Engineer: What makes this site hard to bind? The target is an M67 family peptidase from Sphingosinicellaceae, possibly one domain of it, and the surface in question is crowded with arginines. Between them lie small greasy patches, and a few acids sit at the edges. A binder has to answer the positive charge without giving up contact with the nonpolar parts. These are the two chains at the outset.

Target sequence: MNGQIASCTIATVALESMQAHARSAAPLEACGLLLGHAGSIRAAISTKNVAPHPERSFEIDPAALLREHREARGHGEAVIGHYHSHPNGSLEPSKTDAARAVEDGQLWIIVSAAGVCAWQAVAGGALHGRFAPVELVVV

Starting binder, a 71-residue minibinder: FTEEDIREDFERLLRRFQRMVRRFGREARTGGEDPNEVLSGIAEALERFLRQLRALRKISEEERRRRRRAQ

Modelled complex:
């Protein structure tokens, strides 16, 4: 309940970066990190997908994950979520995604050929008991 | 590096792993999920946690080497 948001701003360059990454990585899943503050995505940082089967799963490179958390702290920002792509076109997180969404308040952005959708991990979210939709407002 | 940076990195990784374990524990108790899927999820979470710990150790070792060279 606390910290649940209905909308989030996203910088135009961050949106374009995620979409470009998804296109270049296909048919593999692209993934990366979202930097900024609650309700405001300043940047999307592409990361290597180190999953054993990157065509159907993602795992953010641990070295990048650690570095981005440290850099965000040093700049007064946070890693507020991640994005990943669905080469199959889906814009909804799966039940498996819901099981992995253990950090309340984090943003989950899904990118596909069909577009870009944002979700927030919240207790009791309508989708799979975990996700609530978030409107992205491009700035 | 500082001791605070390494501690903060580790605590974040550990909390995330602990949350994953608690979530799968709830699913096993409620019986709402296929047991094989729960076991696979826990195993996957553990493998990811181990990869994260190895990455943190590498970063810590590189930072210590850099500091020794700078002295």
């Amino acid at each position: 309940m606390n910290g649940q948001i209905a909308s989030c701003t996203i910088a135009t360059v961050a949106l374009e970066s995620m979409q470009a990454h998804a296109r270049s990585a296909a048919p593999l899943e692209a993934c990366g990190l979202l930097l900024g503050h609650a309700g405001s995505i300043r940047a999307a940082i592409s990361t290597k997908n180190v999953a054993p089967h990157p065509e159907r799963s993602f795992e953010i490179d641990p070295a990048a994950l650690l570095r981005e958390h440290r850099e965000a702290r040093g700049h007064g920002e946070a890693v507020i979520g991640h994005y990943h792509s669905h080469p199959n076109g889906s814009l909804e997180p799966s039940k498996t995604d819901a099981a992995r969404a253990v950090e309340d308040g984090q943003l989950w952005i899904i990118v596909s050929a069909a577009g870009v959708c944002a979700w927030q991990a919240v207790a009791g979210g309508a989708l799979h008991g975990r996700f609530a939709p978030v409107e992205l407002v491009v700035v | 590096f500082t001791e605070e940076d390494i501690r903060e990195d580790f605590e974040r990784l550990l909390r995330r792993f602990q949350r994953m374990v608690r979530r799968f524990g709830r699913e096993a108790r409620t019986g709402g999920e296929d047991p094989n899927e729960v076991l696979s999820g826990i195993a996957e979470a553990l493998e990811r946690f181990l990869r994260q710990l190895r990455a943190l150790r590498k970063i810590s070792e590189e930072e210590r080497r850099r500091r020794r060279r700078a002295q």

Analyst: The arginines that matter are the target's R67, R70, R73 and R100. The greasy surface comes from its P62, L65, L66, A98, A99 and V102, and the acids are E59 and E103. The binder lays two helices across this. In helix 1, D5, E8 and D9 face R70 and R73, while R12 and R16 sit further along, near H69 and E103. In helix 2, R48 and R51 lie by E59, and L56 and I59 rest on L66. Nothing here is measured: the structures are models, and each effect comes from comparing the interface scores a structure predictor gives. Whether any of these designs really binds is unknown.

Engineer: Trial 1 is D5E, near the start of helix 1. The charge stays and the side chain grows by one carbon. Does that matter?

Analyst: Predicted binding is weaker, so D5 stays in the template. D5 forms a salt bridge with the target's R73. E5 pairs with R70 instead, and its backbone also hydrogen-bonds to R70. Nearby, E8 loses its packing on R73 and D9 its packing on R70. The likely reason is size: the longer acid shifts the pairing and disturbs its neighbours.

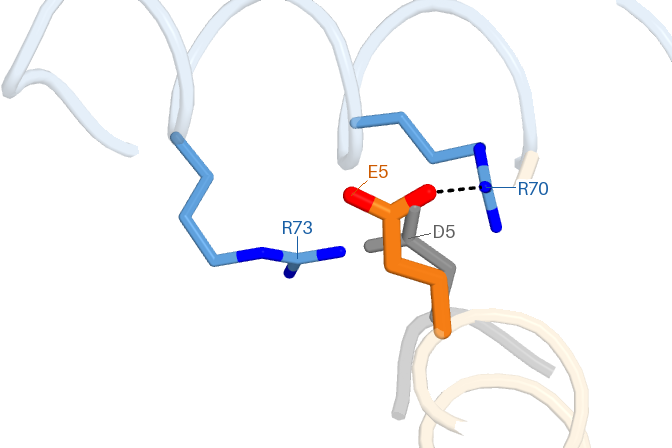
D5E in trial 1, with the old side chain gray, the new one orange, and the target's R70 and R73 blue. In every panel, a dashed line is a polar contact in that particular model; the text follows the consensus of the predictions, so the two can differ.

Engineer: Trial 2 reshuffles greasy side chains: I6L and F24I in helix 1, and I59L in helix 2.

Analyst: Predicted binding is about the same, and the template is unchanged. Residue 6 lies at the fringe of R70 either way. F24 packs on the target's A99, and I24 loses that contact. I59 packs on L66, whereas L59 turns up against R70. R48 also loses a hydrogen bond to the backbone of F58. The contacts alone would suggest some loss, and they don't explain why the prediction holds level.

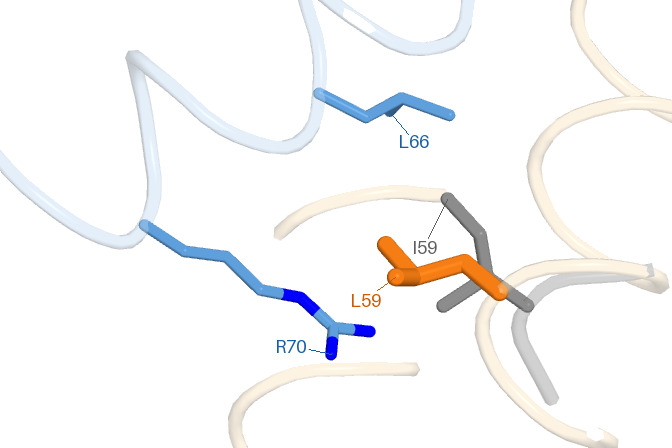
I59L in trial 2, with the target's L66 and R70.

Engineer: Trial 3 makes R12W in helix 1, with R48D and R51E in helix 2. The two helix 2 replacements turn positive charges negative.

Analyst: Weaker predicted binding, so none of the three is kept. R12 packs on and hydrogen-bonds to H69; W12 spreads over L65, L66 and H69 but has no such bond. R51 loses its salt bridge with the target's E59, and D48 now sits near that same acid, although it does pair with R100. D9 also loses its packing on L66 and R70. Putting acids beside E59 probably hurts, but the trial can't separate that from the tryptophan.

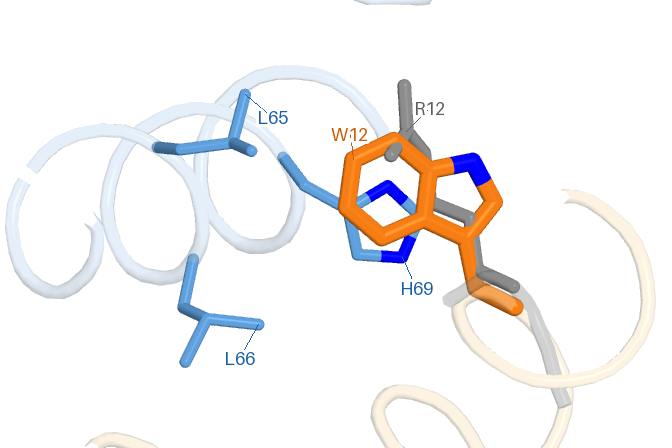
R12W in trial 3, with the old binder laid onto the new pose and the target's L65, L66 and H69 drawn.

Engineer: Trial 4 stays in helix 1: R16N, M20E and R22A. Two arginines go and an acid arrives.

Analyst: Predicted binding is stronger, and all three replacements enter the template. R16 has a salt bridge with the target's E103, packing on V102 and E103, and a hydrogen bond to the backbone of R100. N16 keeps the packing and hydrogen-bonds to E103. E20 covers R100 and V102 just as M20 did, while residue 22 has no steady contact before or after. An acid beside R100 is a plausible source of the gain, but the three came together and can't be ranked.

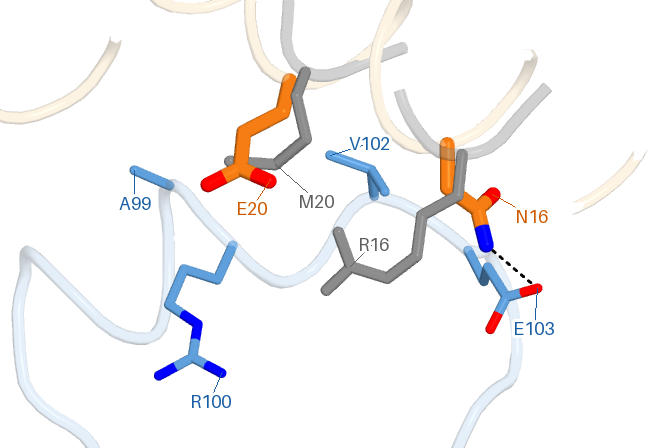
R16N and M20E in trial 4, with the target's A99, R100, V102 and E103.

Engineer: So the template now carries N16, E20 and A22. Trial 5 is D34S, in the loop between the helices, which swaps a charge for a small polar group.

Analyst: It makes little difference to predicted binding, and D34 remains. Neither side chain has a steady contact with the target, which fits the flat result.

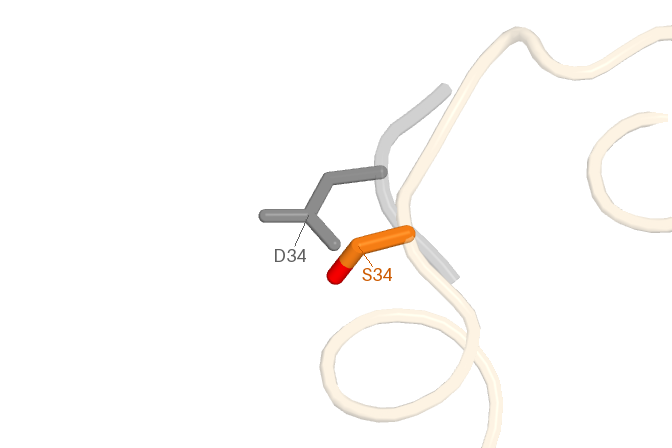
D34S in trial 5, where no target residue is close enough to be drawn.

Engineer: Trial 6 combines R12L in helix 1 with R48Y and A55G in helix 2.

Analyst: Predicted binding is much weaker, and the template stands. In it, R12 packs on H69, R48 lies against E59 and R100, and A55 touches P62. For the variant, the model doesn't settle on a placement reliable enough to read contacts from. Two positive charges are gone, one of them beside the acid E59, which may contribute. The trial doesn't say which replacement does the damage.

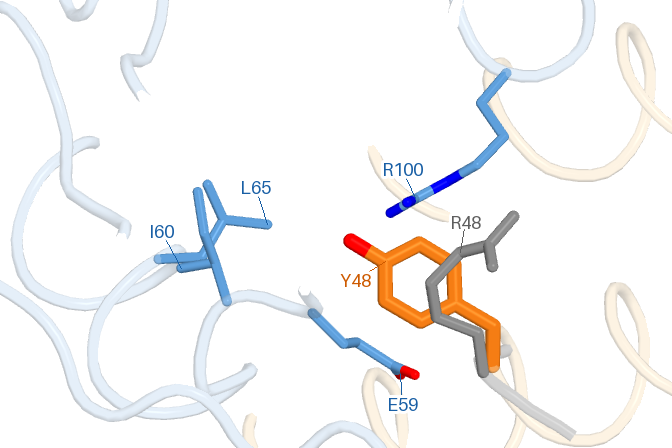
R48Y in trial 6, with the target's E59, I60, L65 and R100.

Engineer: Trial 7 has I6V and R12K in helix 1, plus L56K in helix 2. R12K at least keeps its charge.

Analyst: Much weaker again in the prediction, so the template is unchanged. K12 gives up H69 and forms a salt bridge with E103, while N16 loses its hydrogen bond to that acid. V6 has no steady contact. L56 packs on the target's L66, and K56 only grazes it. A charged lysine is a poor partner for a leucine, so L56K is a reasonable suspect, though not an isolated one.

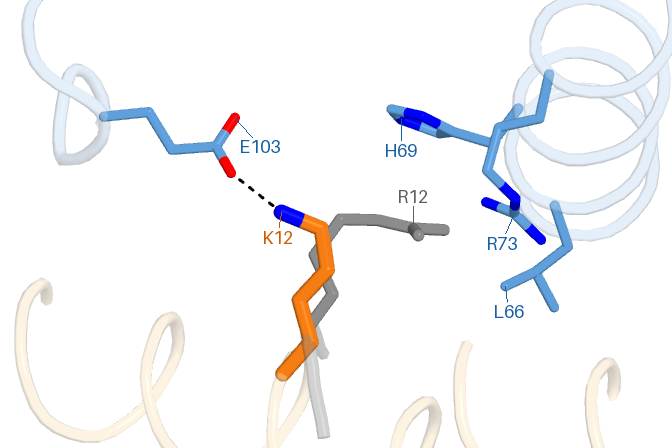
R12K in trial 7, with the target's L66, H69, R73 and E103.

Engineer: Trial 8 shortens an acid with E20D in helix 1, removes one with E33A in the loop, and brings R48Y in helix 2.

Analyst: A large drop in predicted binding, and nothing is carried forward. E20 packs on R100 and V102, but the shorter D20 keeps only V102. E33 merely brushes K95, and A33 doesn't reach it. R48 lies against E59 and R100; Y48 retains E59 alone. Tyrosine has no positive charge to offer E59, which may be part of the problem, but E20D weakens a contact in the same trial.

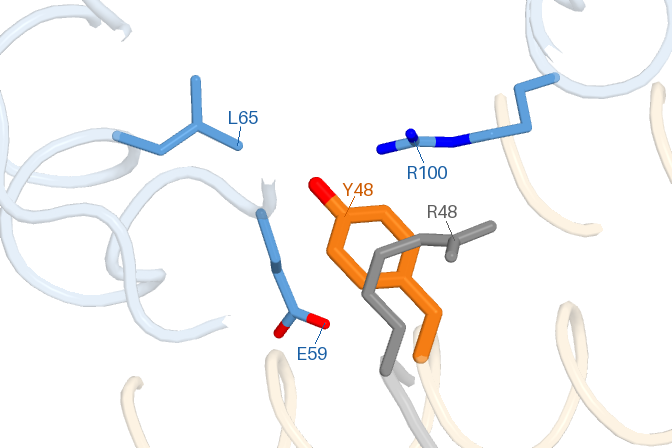
R48Y in trial 8, with the target's E59, L65 and R100.

Engineer: Trial 9 is all helix 1: D5P, N16K and R23M.

Analyst: Predicted binding is roughly level, and the template keeps its own residues. P5 loses the salt bridge with R73, though E63 in helix 2 gains one with R70. K16 trades packing and a hydrogen bond for a salt bridge with E103. R23 hydrogen-bonds to the backbone of A98 and packs on A99, with the target's R130 close by; M23 keeps only the A99 packing. Losses and gains may offset one another, with an acid lost at one point and a new charge pair made at another.

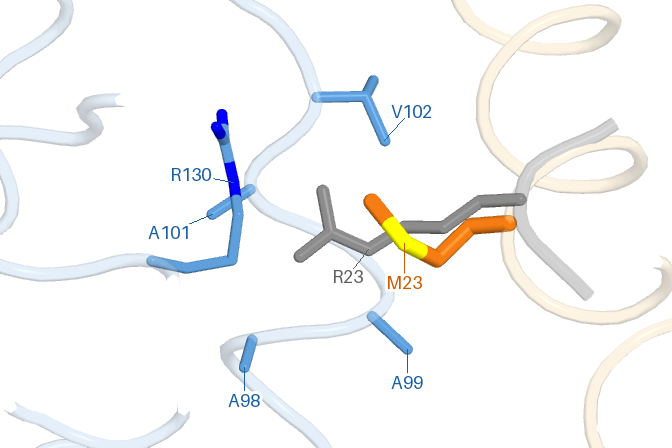
R23M in trial 9, with the target's A98, A99, A101, V102 and R130.

Engineer: Trial 10 is D9L alone. It takes an acid out of the part of helix 1 that faces the arginines.

Analyst: Predicted binding is stronger, and L9 joins the template. D9 has salt bridges with R70 and R73 and packs on L66 and R70. L9 gives those up and settles on L65 and L66. F1 now reaches L66 and R67, and I6 touches L66. The likely reason is polarity: a greasy side chain suits the two leucines better than an acid does. With a single replacement, the predicted gain belongs to D9L.

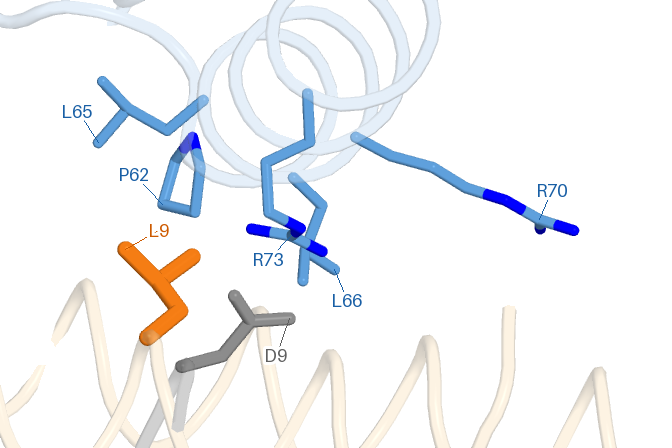
D9L in trial 10, with the target's P62, L65, L66, R70 and R73.

Engineer: Trial 11 returns to that position with L9T, and adds R48Y and A55T in helix 2.

Analyst: Much weaker in the prediction, so L9 stays. T9 holds L66 but loses L65, and I6 lets go of L66. Y48 still touches E59 and R100, and T55 still touches P62. R12 gains a hydrogen bond to H69 and E20 a salt bridge with R100, yet F24 loses A99 and N16 its bond to E103. Y48 keeps its contacts but lacks arginine's charge beside E59, and T9 is less greasy; either could matter.

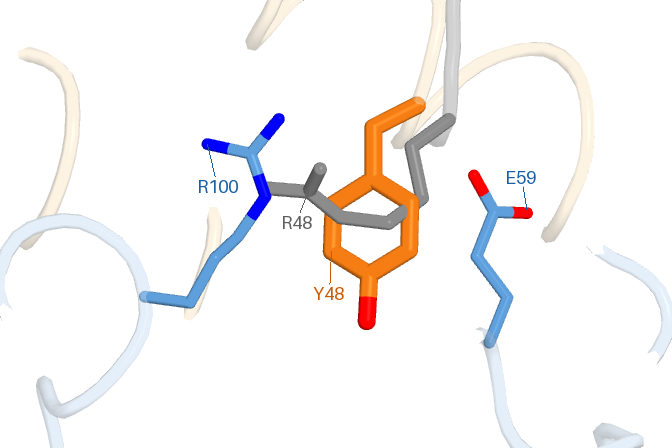
R48Y in trial 11, with the target's E59 and R100.

Engineer: Trial 12 repeats D5E, this time with L9 in the template.

Analyst: This time predicted binding barely moves, and D5 remains. In this template D5 pairs with both R70 and R73, and so does E5. E8 loses its salt bridge with R73, and R12 its packing on H69. In trial 1 the longer acid gave up R73; here it holds both arginines, which may be why it costs less.

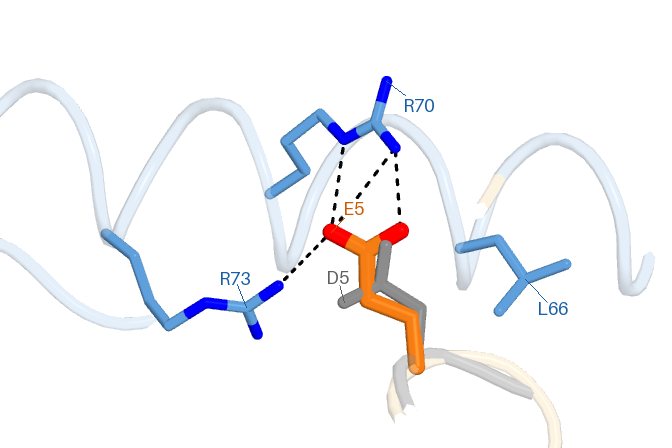
D5E in trial 12, with the target's L66, R70 and R73.

Engineer: Trial 13 is L53A in helix 2, which cuts a large greasy side chain down to a methyl group.

Analyst: No real change in the prediction, and L53 stays. Neither residue has a steady contact with the target, so there is no interface contact to lose.

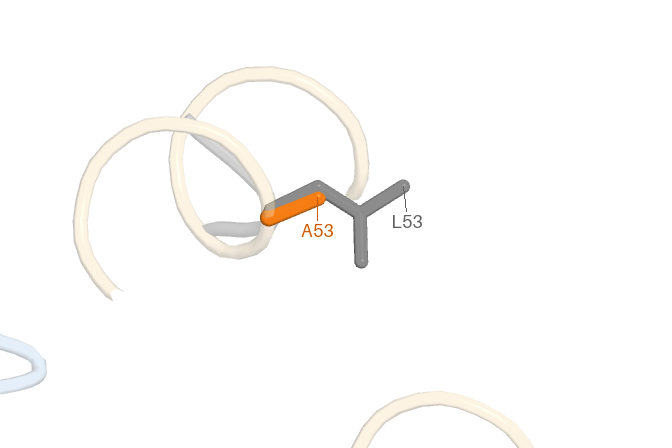
L53A in trial 13, where no target residue is close enough to be drawn.

Engineer: Trial 14 puts D5E together with R12Y in helix 1 and I59L in helix 2.

Analyst: Predicted binding is weaker, and the template holds. E5 keeps R70 but not R73. R12 packs on H69 and has a salt bridge with E103, while Y12 touches only E103, with a hydrogen bond. I59 covers A63 and L66, and L59 keeps just A63. Replacing a charge pair with a neutral tyrosine may cost something, but the share of each replacement is unknown.

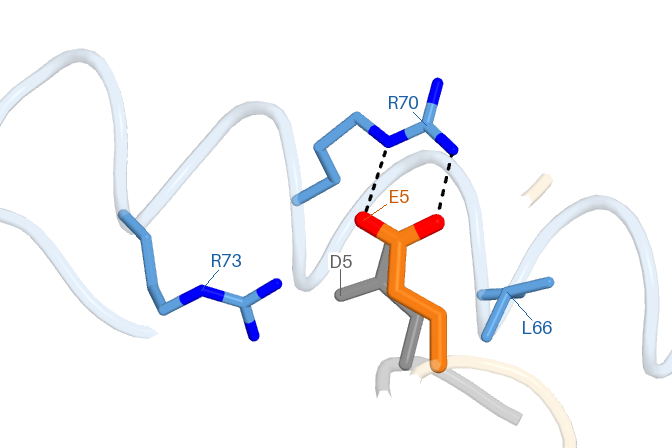
D5E in trial 14, with the target's L66, R70 and R73.

Engineer: Trial 15 is G32S, in the loop.

Analyst: Predicted binding is essentially unchanged, so G32 remains. Position 32 has no steady contact with the target in either form, which agrees with the result.

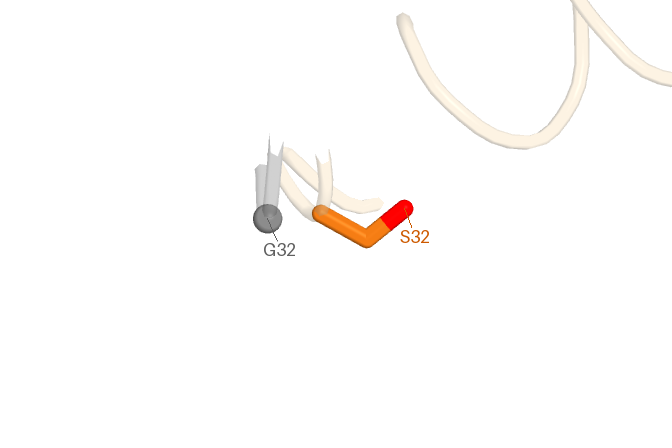
G32S in trial 15, where no target residue is close enough to be drawn.

Engineer: Trial 16 is L14K in helix 1, a greasy side chain exchanged for a charged one.

Analyst: Again the prediction hardly shifts, and L14 is retained. Neither residue meets the target steadily, so even this large change in polarity alters no direct contact.

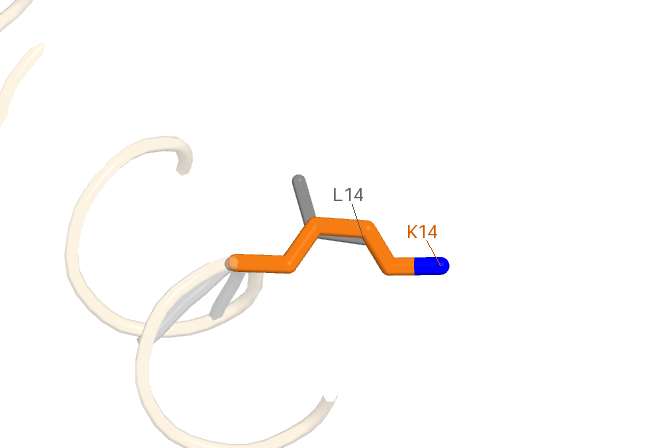
L14K in trial 16, where no target residue is close enough to be drawn.

Engineer: Trial 17 is R48Y with nothing else changed.

Analyst: Predicted binding is much weaker, and R48 stays. R48 packs on E59 and R100, despite the like charge of R100. With Y48 the model no longer gives a placement firm enough to read. Here the loss belongs to R48Y alone, and the missing positive charge near E59 is the likeliest reason.

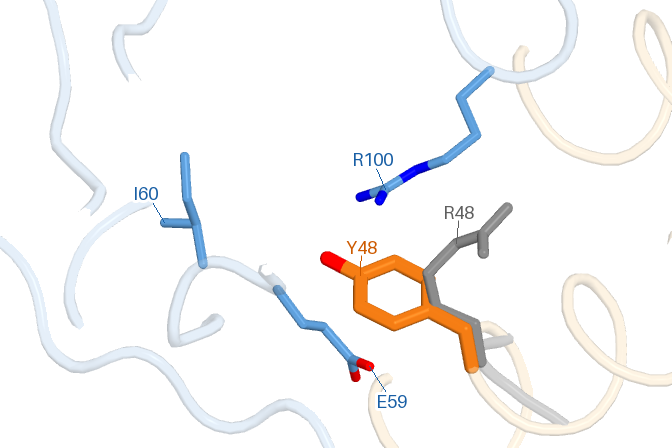
R48Y in trial 17, with the variant laid onto the earlier design's pose and the target's E59, I60 and R100 drawn.

Engineer: Which design is best overall, then?

Analyst: The template from trial 10. It differs from the starting binder by D9L, R16N, M20E and R22A, and its predicted binding is stronger than the start's.

Final binder: FTEEDIRELFERLLRNFQREVARFGREARTGGEDPNEVLSGIAEALERFLRQLRALRKISEEERRRRRRAQ

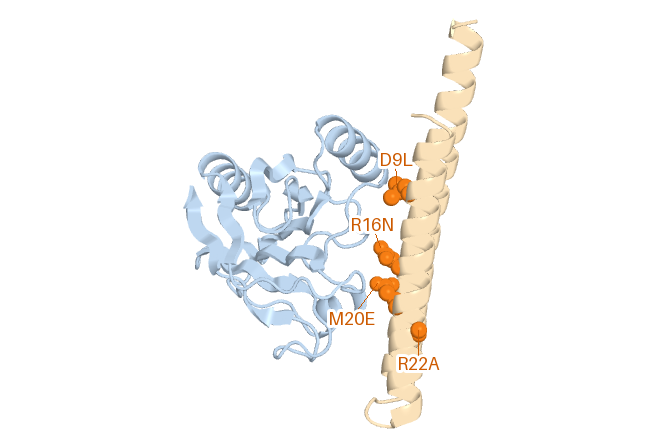
The whole final complex, with the target pale blue, the binder pale orange, and the side chains that differ from the start shown as orange spheres.

Engineer: What does this target want from a binder?

Analyst: The predictions favor matching each patch separately rather than covering the arginines with acid everywhere. Position 9 wants a greasy side chain for L65 and L66; leucine there is the clearest gain. Position 56 probably wants the same for L66, since lysine appears only in a much weaker trial. Position 5 suits an acid facing R70 and R73. Aspartate is the safer choice, because glutamate's effect varies with the template, and proline came through level only alongside other changes.

Position 48 needs its arginine near E59. Tyrosine is strongly disfavored there, alone or in company, and aspartate appears only in a weaker trial. R51 also pairs with E59, so acids near that residue are best avoided. Position 12 seems to favor arginine, between H69 and E103: tryptophan, leucine, lysine and tyrosine all sit in weaker trials, though never alone. Glutamate at 20 beside R100 and asparagine at 16 beside E103 belong to a favorable set whose shares are unknown. Positions 14, 32, 34 and 53 don't touch the target, and the single replacements tried there change little, so effort is better spent on the residues that do.